Changing an antibody Fv against a DUF2288 protein

The surface covered by this antibody Fv lies on a DUF2288 domain-containing protein from Denitrificimonas caeni. It takes in an N-terminal helix, a second helix bearing charged side chains, the loop between them, and a hydrophobic strand ending in a turn. All structures here are computed, and each effect on binding is a judgement of the modelled interface, not a measurement.

Target sequence: MSNEISDLYAQLLGQTARMSWAEIMPIFAKGMVLWVASDQDLVAVAEQIINDDKKTISALMQQKALHNLQDEQALDFQQRDPELWAVVVAPWLIVQERQNTTSH

Starting design: VH: QVQLQESGPGLVKPSETLSLTCAVSGYSIISYLIWGWIRQPPGKGLEWIGSITLDVLTRYNPSLKSRVTISVDTSKNQFSLKLSSVTAADTAVYYCAGADNRRGSGLNWGQGTLVTVSS VL: QSVLTQPPSVSAAPGQKVTISCSGSSSNIAGLSMSWYQQLPGTAPKLLIYDNNKRPSGIPDRFSGSKSGTSATLGITGLQTGDEADYYCGTREEILNWVFGGGTKLEIK

Structure prediction before any mutation:
């Protein structure tokens, strides 16, 4: 019923919004985009970065669930223009593709 | 401590472009996450115009979006506002401001500069 | 987008306590990080409270902030004539967007 989310999580949730690839591309060109795998909670990852939770962040990177956006991914996003969600955690823009499954 | 100072013409003719610059001192523009412009018509409240971060990432107030450009000049440690096609309704005190991401939504404000739109 | 609503004015005598409310849509304000600004007559806004309840260095502890449910509140105790000003709540949402309340004029009688 009720769940406990932190004040920081709620703040980051409110600061998270959809962005087009056209809006993201200039930040990518500066090397400032982190990609988050679709099975992760984007807002939780942002919170962990702000809190400097090095163990959790390192684990995500080892799982390849968090890393700098790669050239191959950027090309794919430019071609498909998918639904991308983002939040700023300086110096990064943290980006996740929303995977919408078609309902039956 | 960061200091912010607005500069630009205090009088702009209708249909022209309002152009302001904010000089940032005490810190590099890159060291602050978010830089913004807010205005206040005489006797009225605060209206957010737009913000920029990461040198190139902008967001604008939807009511102004078609007329607003905010940009950064890192070589001069400045950021700027251009508001096109102004009318008397754009007469206001214009503030530049900066925010630290770790301070949530707290803003550090410049002194403000009055811009009057009049023939 | 989000709308933050403040009472247009409040008044009190020196030495008294006041609170100023800032209400948003029910779902939005509960999760937001609220800030409060003091604008003395003829001056720029000054940050009083950030992150709901934190004071920057140099802000006396008679200024306090809180947030509960759909409302944020600025409290001022030990009112002084120099506290007569406009007070604004504000928050950041949707990447970099900023939203301000309409402002509250505090009158000291």
């Amino acid at each position: 019923m009720s769940n406990e989310i932190s004040d920081l999580y709620a703040q980051l949730l409110g600061q998270t919004a959809r962005m087009s690839w056209a809006e993201i591309m200039p930040i990518f060109a500066k090397g400032m985009v982190l990609w988050v795998a679709s099975d992760q909670d984007l807002v939780a990852v942002a919170e962990q970065i702000i809190n400097d939770d090095k163990k959790t962040i390192s684990a995500l990177m080892q799982q390849k669930a968090l890393h700098n956006l790669q050239d191959e991914q950027a090309l794919d996003f430019q071609q498909r223009d998918p639904e991308l969600w983002a939040v700023v955690v300086a110096p990064w823009l943290i980006v996740q593709e929303r995977q919408n499954t078609t309902s039956h | 401590q960061v200091q912010l100072q607005e500069s630009g013409p205090g009088l702009v003719k209708p249909s022209e472009t309002l152009s302001l610059t904010c000089a940032v001192s005490g810190y590099s523009i890159i060291s602050y996450l978010i830089w913004g412009w807010i205005r206040q018509p005489p006797g009225k409240g605060l209206e957010w115009i737009g913000s920029i971060t990461l040198d190139v990432l902008t967001r604008y107030n939807p009511s102004l979006k078609s007329r607003v450009t905010i940009s950064v000049d890192t070589s001069k440690n400045q950021f700027s506002l251009k508001l096109s096609s102004v009318t008397a309704a754009d007469t206001a005190v214009y503030y530049c401001a900066g925010a630290d991401n770790r301070r949530g939504s707290g803003l550090n404000w410049g002194q403000g500069t009055l811009v009057t739109v009049s023939s | 987008q989000s709308v933050l609503t403040q009472p247009p004015s409040v008044s009190a005598a020196p030495g008294q306590k006041v609170t100023i409310s800032c209400s948003g849509s029910s779902s939005n304000i509960a999760g937001l990080s609220m800030s409060w600004y003091q604008q003395l007559p003829g001056t720029a806004p000054k940050l009083l409270i950030y992150d709901n309840n934190k004071r920057p260095s140099g802000i006396p502890d008679r200024f306090s902030g809180s947030k509960s449910g759909t409302s944020a509140t600025l409290g001022i105790t030990g009112l002084q004539t120099g506290d007569e000003a406009d007070y604004y709540c504000g928050t950041r949402e949707e990447i970099l967007n900023w939203v301000f309340g309409g402002g509250t004029k505090l009158e000291i009688k």

HC and LC mark the binder's heavy and light chains, each numbered sequentially rather than by an antibody scheme. At the start, CDR-H2 sits against the second helix, around target I27, while CDR-L1 and CDR-L3 meet the first, around target Q11 and Q15. Each candidate is built on and compared with the reference, the best design so far.

1. Is HC L54N with LC R92N a gain or a loss for binding? Prediction: seemingly a large loss. In the reference, HC L54 in CDR-H2 rests against target I27, M32 and P91, and LC R92 in CDR-L3 lies against target Q15. The candidate cannot be placed reliably on the target. Polar asparagine plausibly suits the leucine's hydrophobic patch poorly, but the two changes cannot be separated.

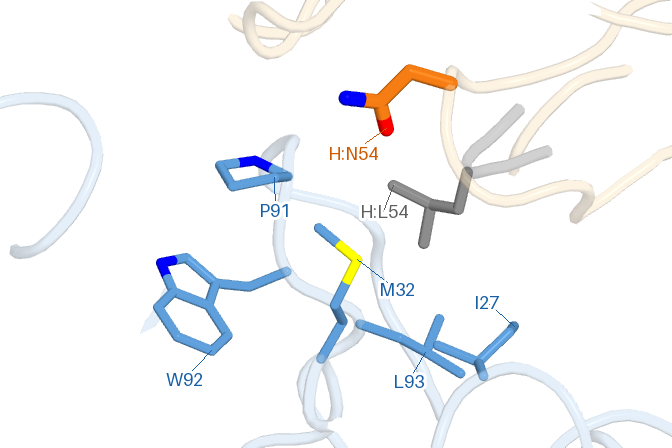
HC L54N is shown with the old side chain gray, the new one orange, and target residues including I27, M32 and P91 blue. These views use one predicted model apiece and draw its polar contacts as dashes; the text follows the consensus of the predictions, so the two can differ.

2. Does LC R92Y weaken or strengthen the binder's grip? Prediction: it weakens it. The arginine lies against target Q15, whereas tyrosine leaves the binding arrangement uncertain. Since this change stands alone, it suggests that a rigid ring is a poor substitute for the long, flexible, charged side chain.

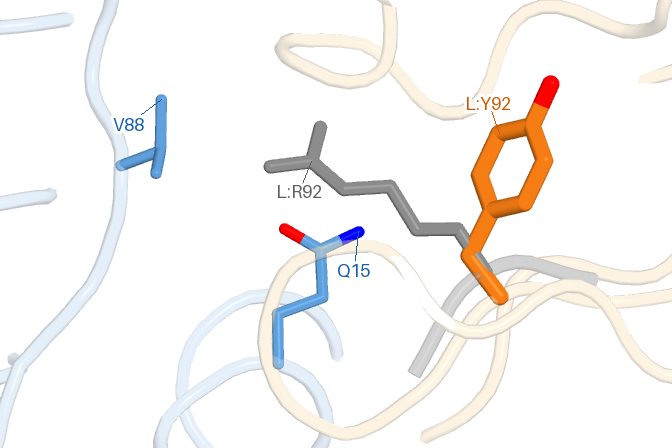
LC R92Y is shown with target Q15 and V88.

3. Do HC Y32W, LC R92N and LC E94I together favour or disfavour binding? Prediction: they strongly disfavour it. HC Y32 in CDR-H1 has no consistent partner, LC R92 meets target Q15, and LC E94 in CDR-L3 touches target A17 while making a backbone hydrogen bond to target G14. No dependable complex emerges for the candidate. Losing the arginine may again contribute, though the other changes could too.

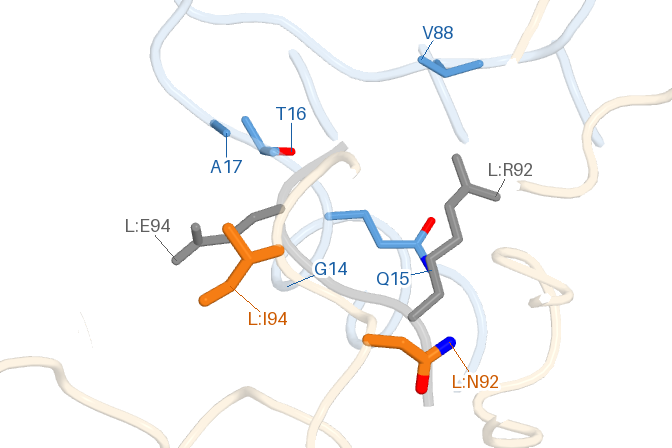
LC E94I and LC R92N are shown with target G14, Q15 and A17.

4. Would one expect LC E94G to bind less well than the reference? Prediction: no, better binding is expected. Glycine keeps the backbone hydrogen bond to target G14 and gives up the contact with target A17. HC L54 also loses target M32, and LC I95 loses its backbone bond to target Q15. These losses do not explain the gain; perhaps glycine lets the loop bend with less strain. The change is carried forward.

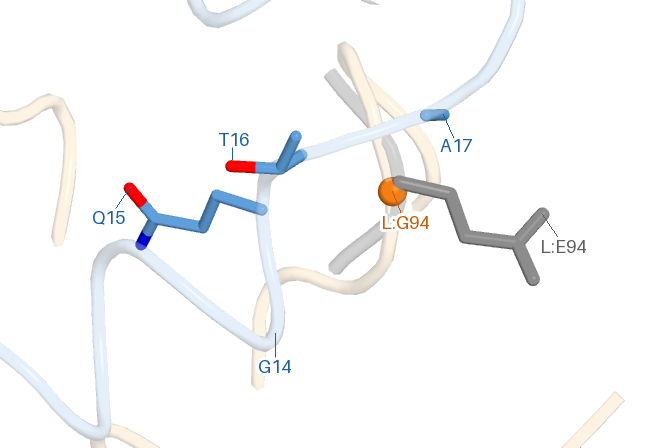
LC E94G is shown beside target G14 to A17.

5. Are HC Y32D, HC R102Q and LC I95L together a gain or a loss? Prediction: seemingly a gain. In CDR-L3, LC L95 keeps target M19 and trades target A17 and A86 for V87 and V88 on the hydrophobic strand. In CDR-H3, where the arginine only grazes the surface, HC Q102 rests on target I50 and hydrogen-bonds to the backbone of target A90. HC D32 keeps target A90 but loses P91. Elsewhere, HC N101 gains target A90, while HC L54 and HC D55 stop packing against target I27 and K30, respectively. A closer fit along the strand may be responsible, though no single change can be credited. All three are carried forward.

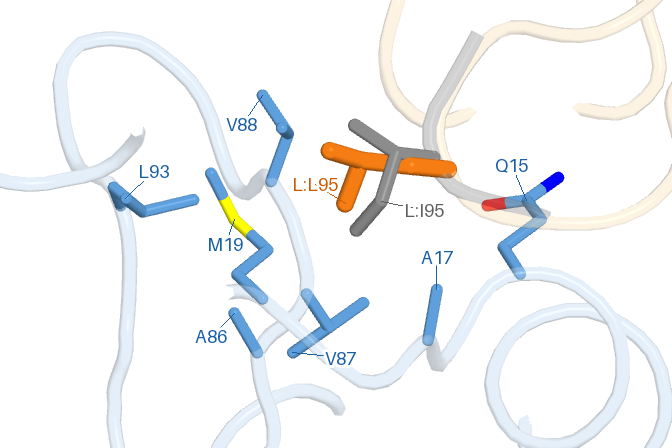
LC I95L is shown with target A17, M19 and A86 to V88.

6. Does HC L57F loosen or tighten the hold on the target? Prediction: it loosens it greatly. The CDR-H2 leucine touches target I27, and phenylalanine additionally reaches target M19 and V88. Meanwhile, LC L95 loses target V88 and picks up A17 and A86. The ring may be crowding that leucine off its site, so added contacts need not mean a better fit.

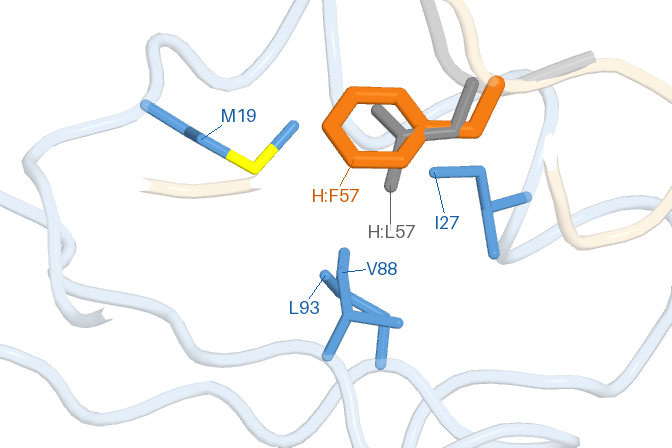
HC L57F is shown with target M19, I27, V88 and L93.

7. Is binding favoured or disfavoured by LC G94H? Prediction: it is strongly disfavoured. Both residues make the same backbone hydrogen bond to target G14, so the contacts offer no explanation. With glycine also outperforming glutamate, a reasonable inference is that this position needs backbone freedom or minimal bulk.

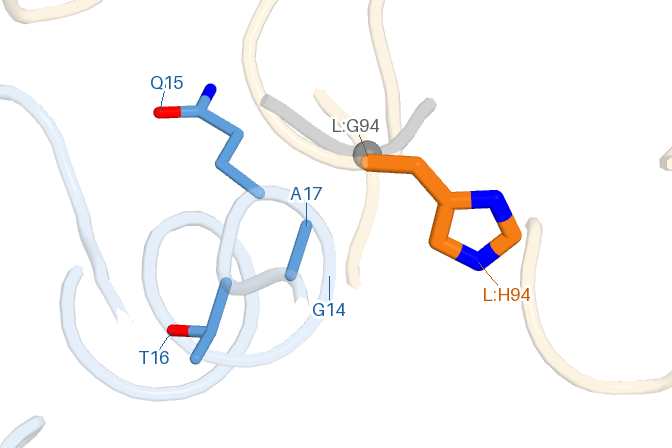
LC G94H is shown beside target G14 to A17.

8. Should LC G31A be expected to bind less well than the reference? Prediction: yes, weaker binding is anticipated. This CDR-L1 position keeps its backbone hydrogen bond to target Q11 and now touches target A10, while LC S33 gains a hydrogen bond to target Q11. The contacts do not account for the decline, though glycine may suit the loop's shape better.

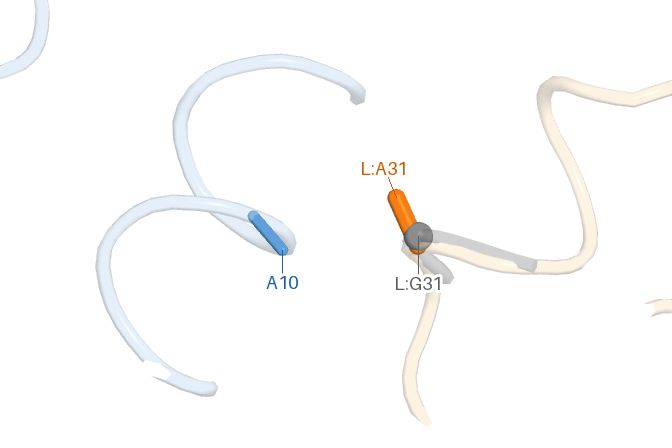
LC G31A is shown with target A10.

9. Does HC R103M count as a gain or a loss for binding? Prediction: seemingly neither; it is a wash. The CDR-H3 arginine only brushes target Q11, while methionine settles against target L8. That hydrophobic contact apparently brings no net benefit, and the reference keeps its arginine.

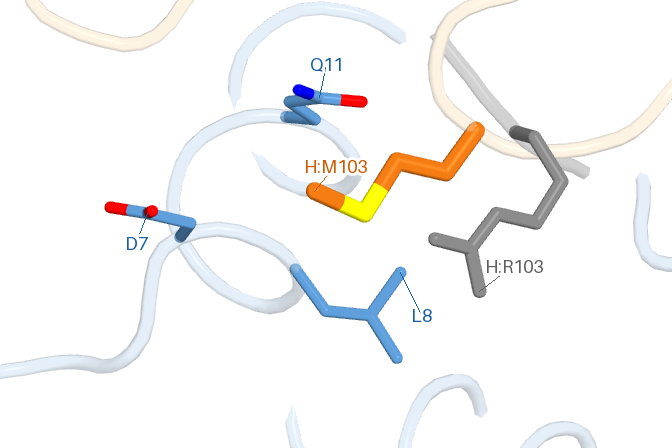
HC R103M is shown with target D7, L8 and Q11.

10. Do HC D100R, HC N101V and LC E93D weaken or strengthen the grip? Prediction: they weaken it. In CDR-H3, HC V101 adds target V88 to the existing contact with target A90, and HC position 100 has no stable partner before or after. LC position 93 in CDR-L3 still only skims target G14. However, HC D32 loses target A90, and LC G31 loses its backbone bond to target Q11. The charge reversal might unsettle the loops, but its effect is not isolated.

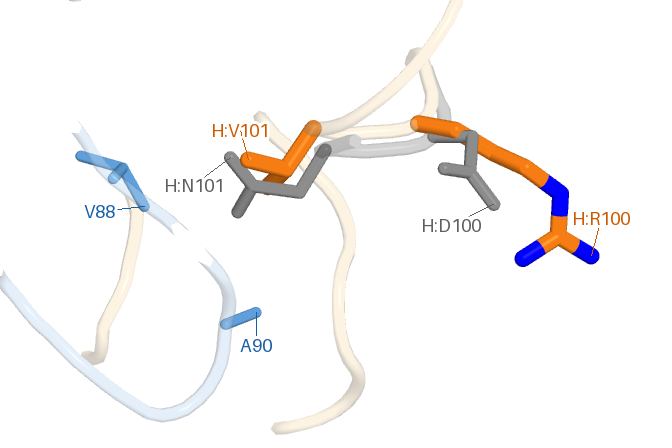
HC N101V and HC D100R are shown with target V88 and A90.

11. Do HC L54I, HC R59Y and HC R103H favour or disfavour binding? Prediction: they disfavour it heavily. In the reference, HC L54 touches target P91, HC R59 in CDR-H2 forms a salt bridge with target E23, and HC R103 grazes target Q11. The candidate's placement is too uncertain to assign contacts. Tyrosine cannot supply the positive charge, and isoleucine branches closer to the backbone than leucine; either could matter.

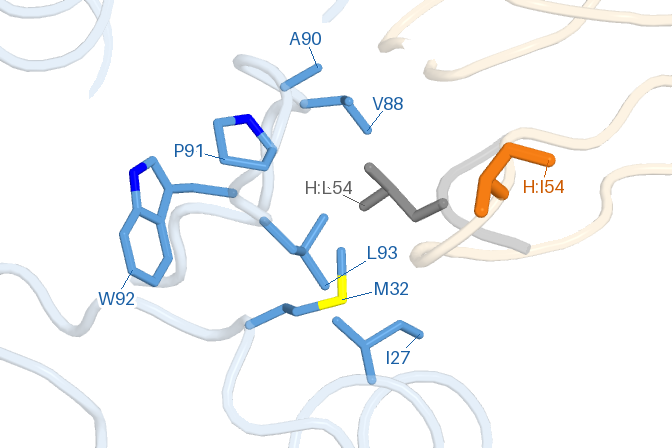
HC L54I is laid onto the earlier design's pose, with target I27, M32, A90 and P91.

12. Would one anticipate poorer binding with HC R59E, HC N101R and HC G104L? Prediction: yes, weaker binding is expected. HC E59 loses the salt bridge to target E23, whose charge it now shares, and HC R101 loses target A90. In CDR-H3, HC L104 replaces a faint touch on target Q11 with packing against target L8 and Q11, and its backbone bonds to target Q15. HC L54, HC D55 and LC S33 also gain contacts, but the losses appear to outweigh these additions.

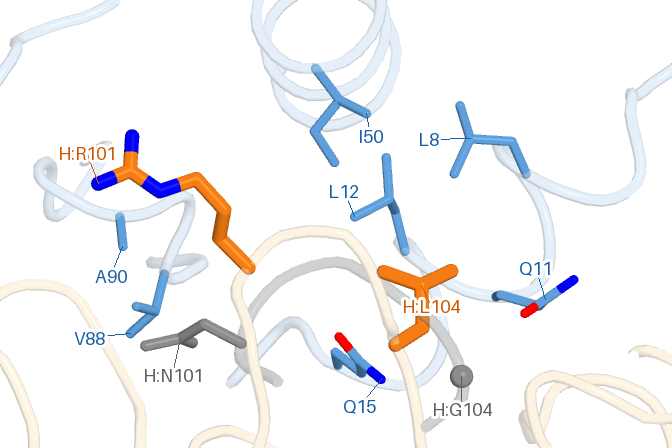
HC G104L and HC N101R are shown with target L8, Q11, Q15, V88 and A90.

13. Is HC N101V with HC G104S a gain or a loss? Prediction: seemingly a gain. HC position 101 shifts from target A90 to V88, pairing valine with valine, and HC S104 hydrogen-bonds to target Q11, which glycine hardly reaches. LC S33 switches from packing to hydrogen bonding with that glutamine, LC G31 loses its backbone bond to it, and LC L95 gains target A86. Each new side chain seems to match its partner's chemistry, but neither is tested alone, and the same valine appears in the poorer candidate 10. Both changes are carried forward.

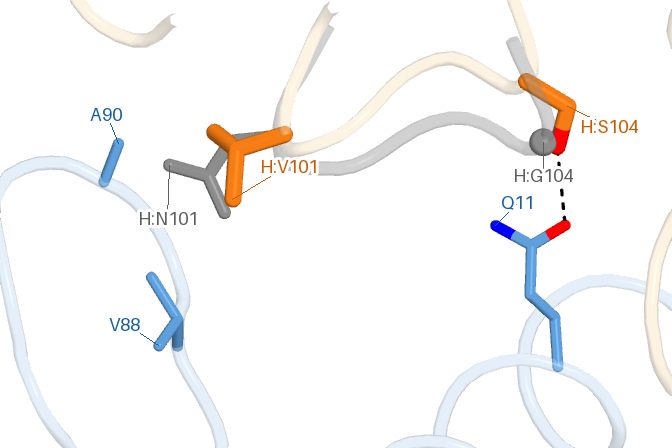
HC N101V and HC G104S are shown with target Q11, V88 and A90.

14. Do LC A30R and LC E93D loosen or tighten the grip? Prediction: they loosen it sharply. LC A30 in CDR-L1 has no lasting target contact, and LC E93 only skims target G14, yet the candidate has no trustworthy bound arrangement. Such sparse contacts leave the result unexplained.

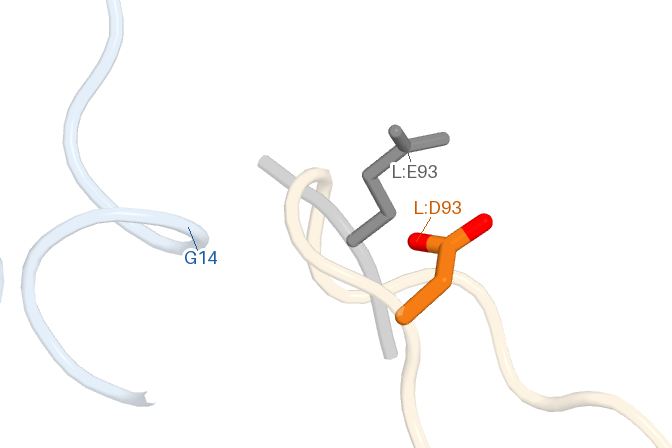
LC E93D is shown with target G14.

15. Does pairing LC A30R with LC R92V favour or disfavour binding? Prediction: it strongly disfavours it. Unlike alanine, LC R30 reaches target I5, lying against it and bonding to its backbone, and the HC Q102 backbone gains a bond to target Q11. But LC V92 loses target Q15, HC L54 loses target A90, and the hydrogen bonds from HC R59 to target R18 and LC S33 to target Q11 disappear. Valine may be too short to replace the arginine, although LC A30R, shared with candidate 14, is also suspect.

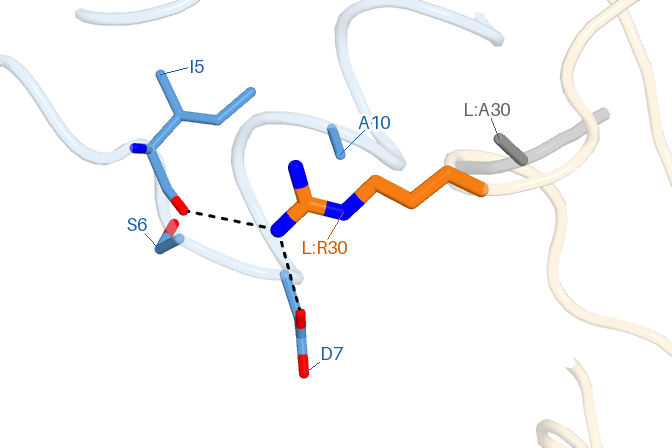
LC A30R is shown with target I5, S6, D7 and A10.

16. Would HC L33Y with LC N97T be expected to bind less well than the reference? Prediction: yes, weaker binding is anticipated. Neither position, in CDR-H1 and CDR-L3 respectively, holds a consistent target contact before or after. Even so, LC L32, S33 and L95 lose their links to target G14, Q11 and A86, respectively, while HC L54 gains target L93 and HC Q102 gains a bond to target Q11. The effect is probably indirect, through the positioning of the loops.

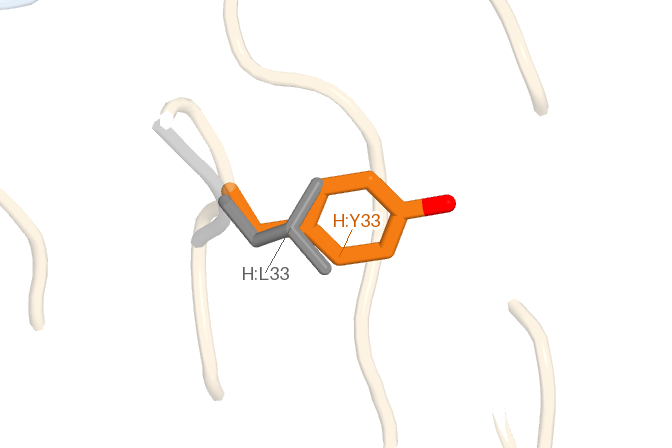
HC L33Y is shown with no target residue near enough to draw.

The best design overall is candidate 13, which carries HC Y32D, N101V, R102Q and G104S with LC E94G and I95L. It is predicted to bind far better than the starting design, and its interface is modelled with confidence.

Final design: VH: QVQLQESGPGLVKPSETLSLTCAVSGYSIISDLIWGWIRQPPGKGLEWIGSITLDVLTRYNPSLKSRVTISVDTSKNQFSLKLSSVTAADTAVYYCAGADVQRSSGLNWGQGTLVTVSS VL: QSVLTQPPSVSAAPGQKVTISCSGSSSNIAGLSMSWYQQLPGTAPKLLIYDNNKRPSGIPDRFSGSKSGTSATLGITGLQTGDEADYYCGTREGLLNWVFGGGTKLEIK

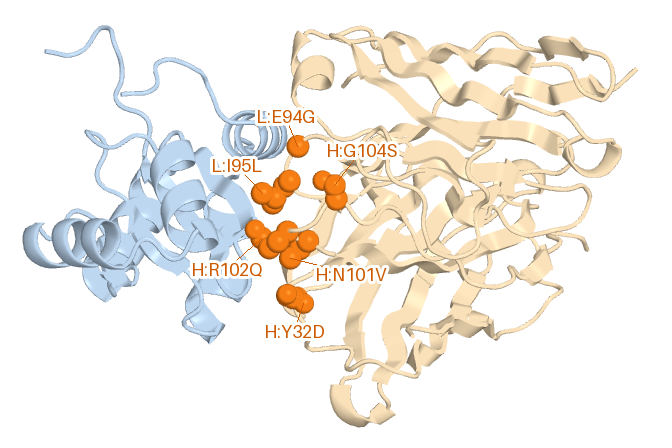
The whole final complex is shown with the target pale blue, the binder pale orange, and side chains that differ from the start as orange spheres.

The predictions favour medium-sized aliphatic side chains over the hydrophobic surface. LC L95 covers target M19 and A86 to V88, HC V101 meets target V88, HC L54 covers target M32, A90 and P91, and HC V56 and L57 meet target I27. Beside them, HC Q102 rests on target I50 and V89 and, in the final model, bonds to the backbone of target V88.

At the second helix, the favoured design offers complementary charges, HC D55 for target K30 and HC R59 for target E23. At the first, it offers small hydroxyl side chains, HC S104 and LC S33, to target Q11, lays LC R92 against target Q15, and bonds the backbone of LC G94 to target G14.

The predictions argue against an aromatic ring at HC position 57, against enlarging LC G31 or G94, and against replacing LC R92, since every candidate lacking it fares worse. Less certainly, because the evidence comes from combined changes, they favour keeping HC L54, HC R59 and LC A30. Overall, they favour matching size and polarity to each patch over adding bulk to reach more of the target.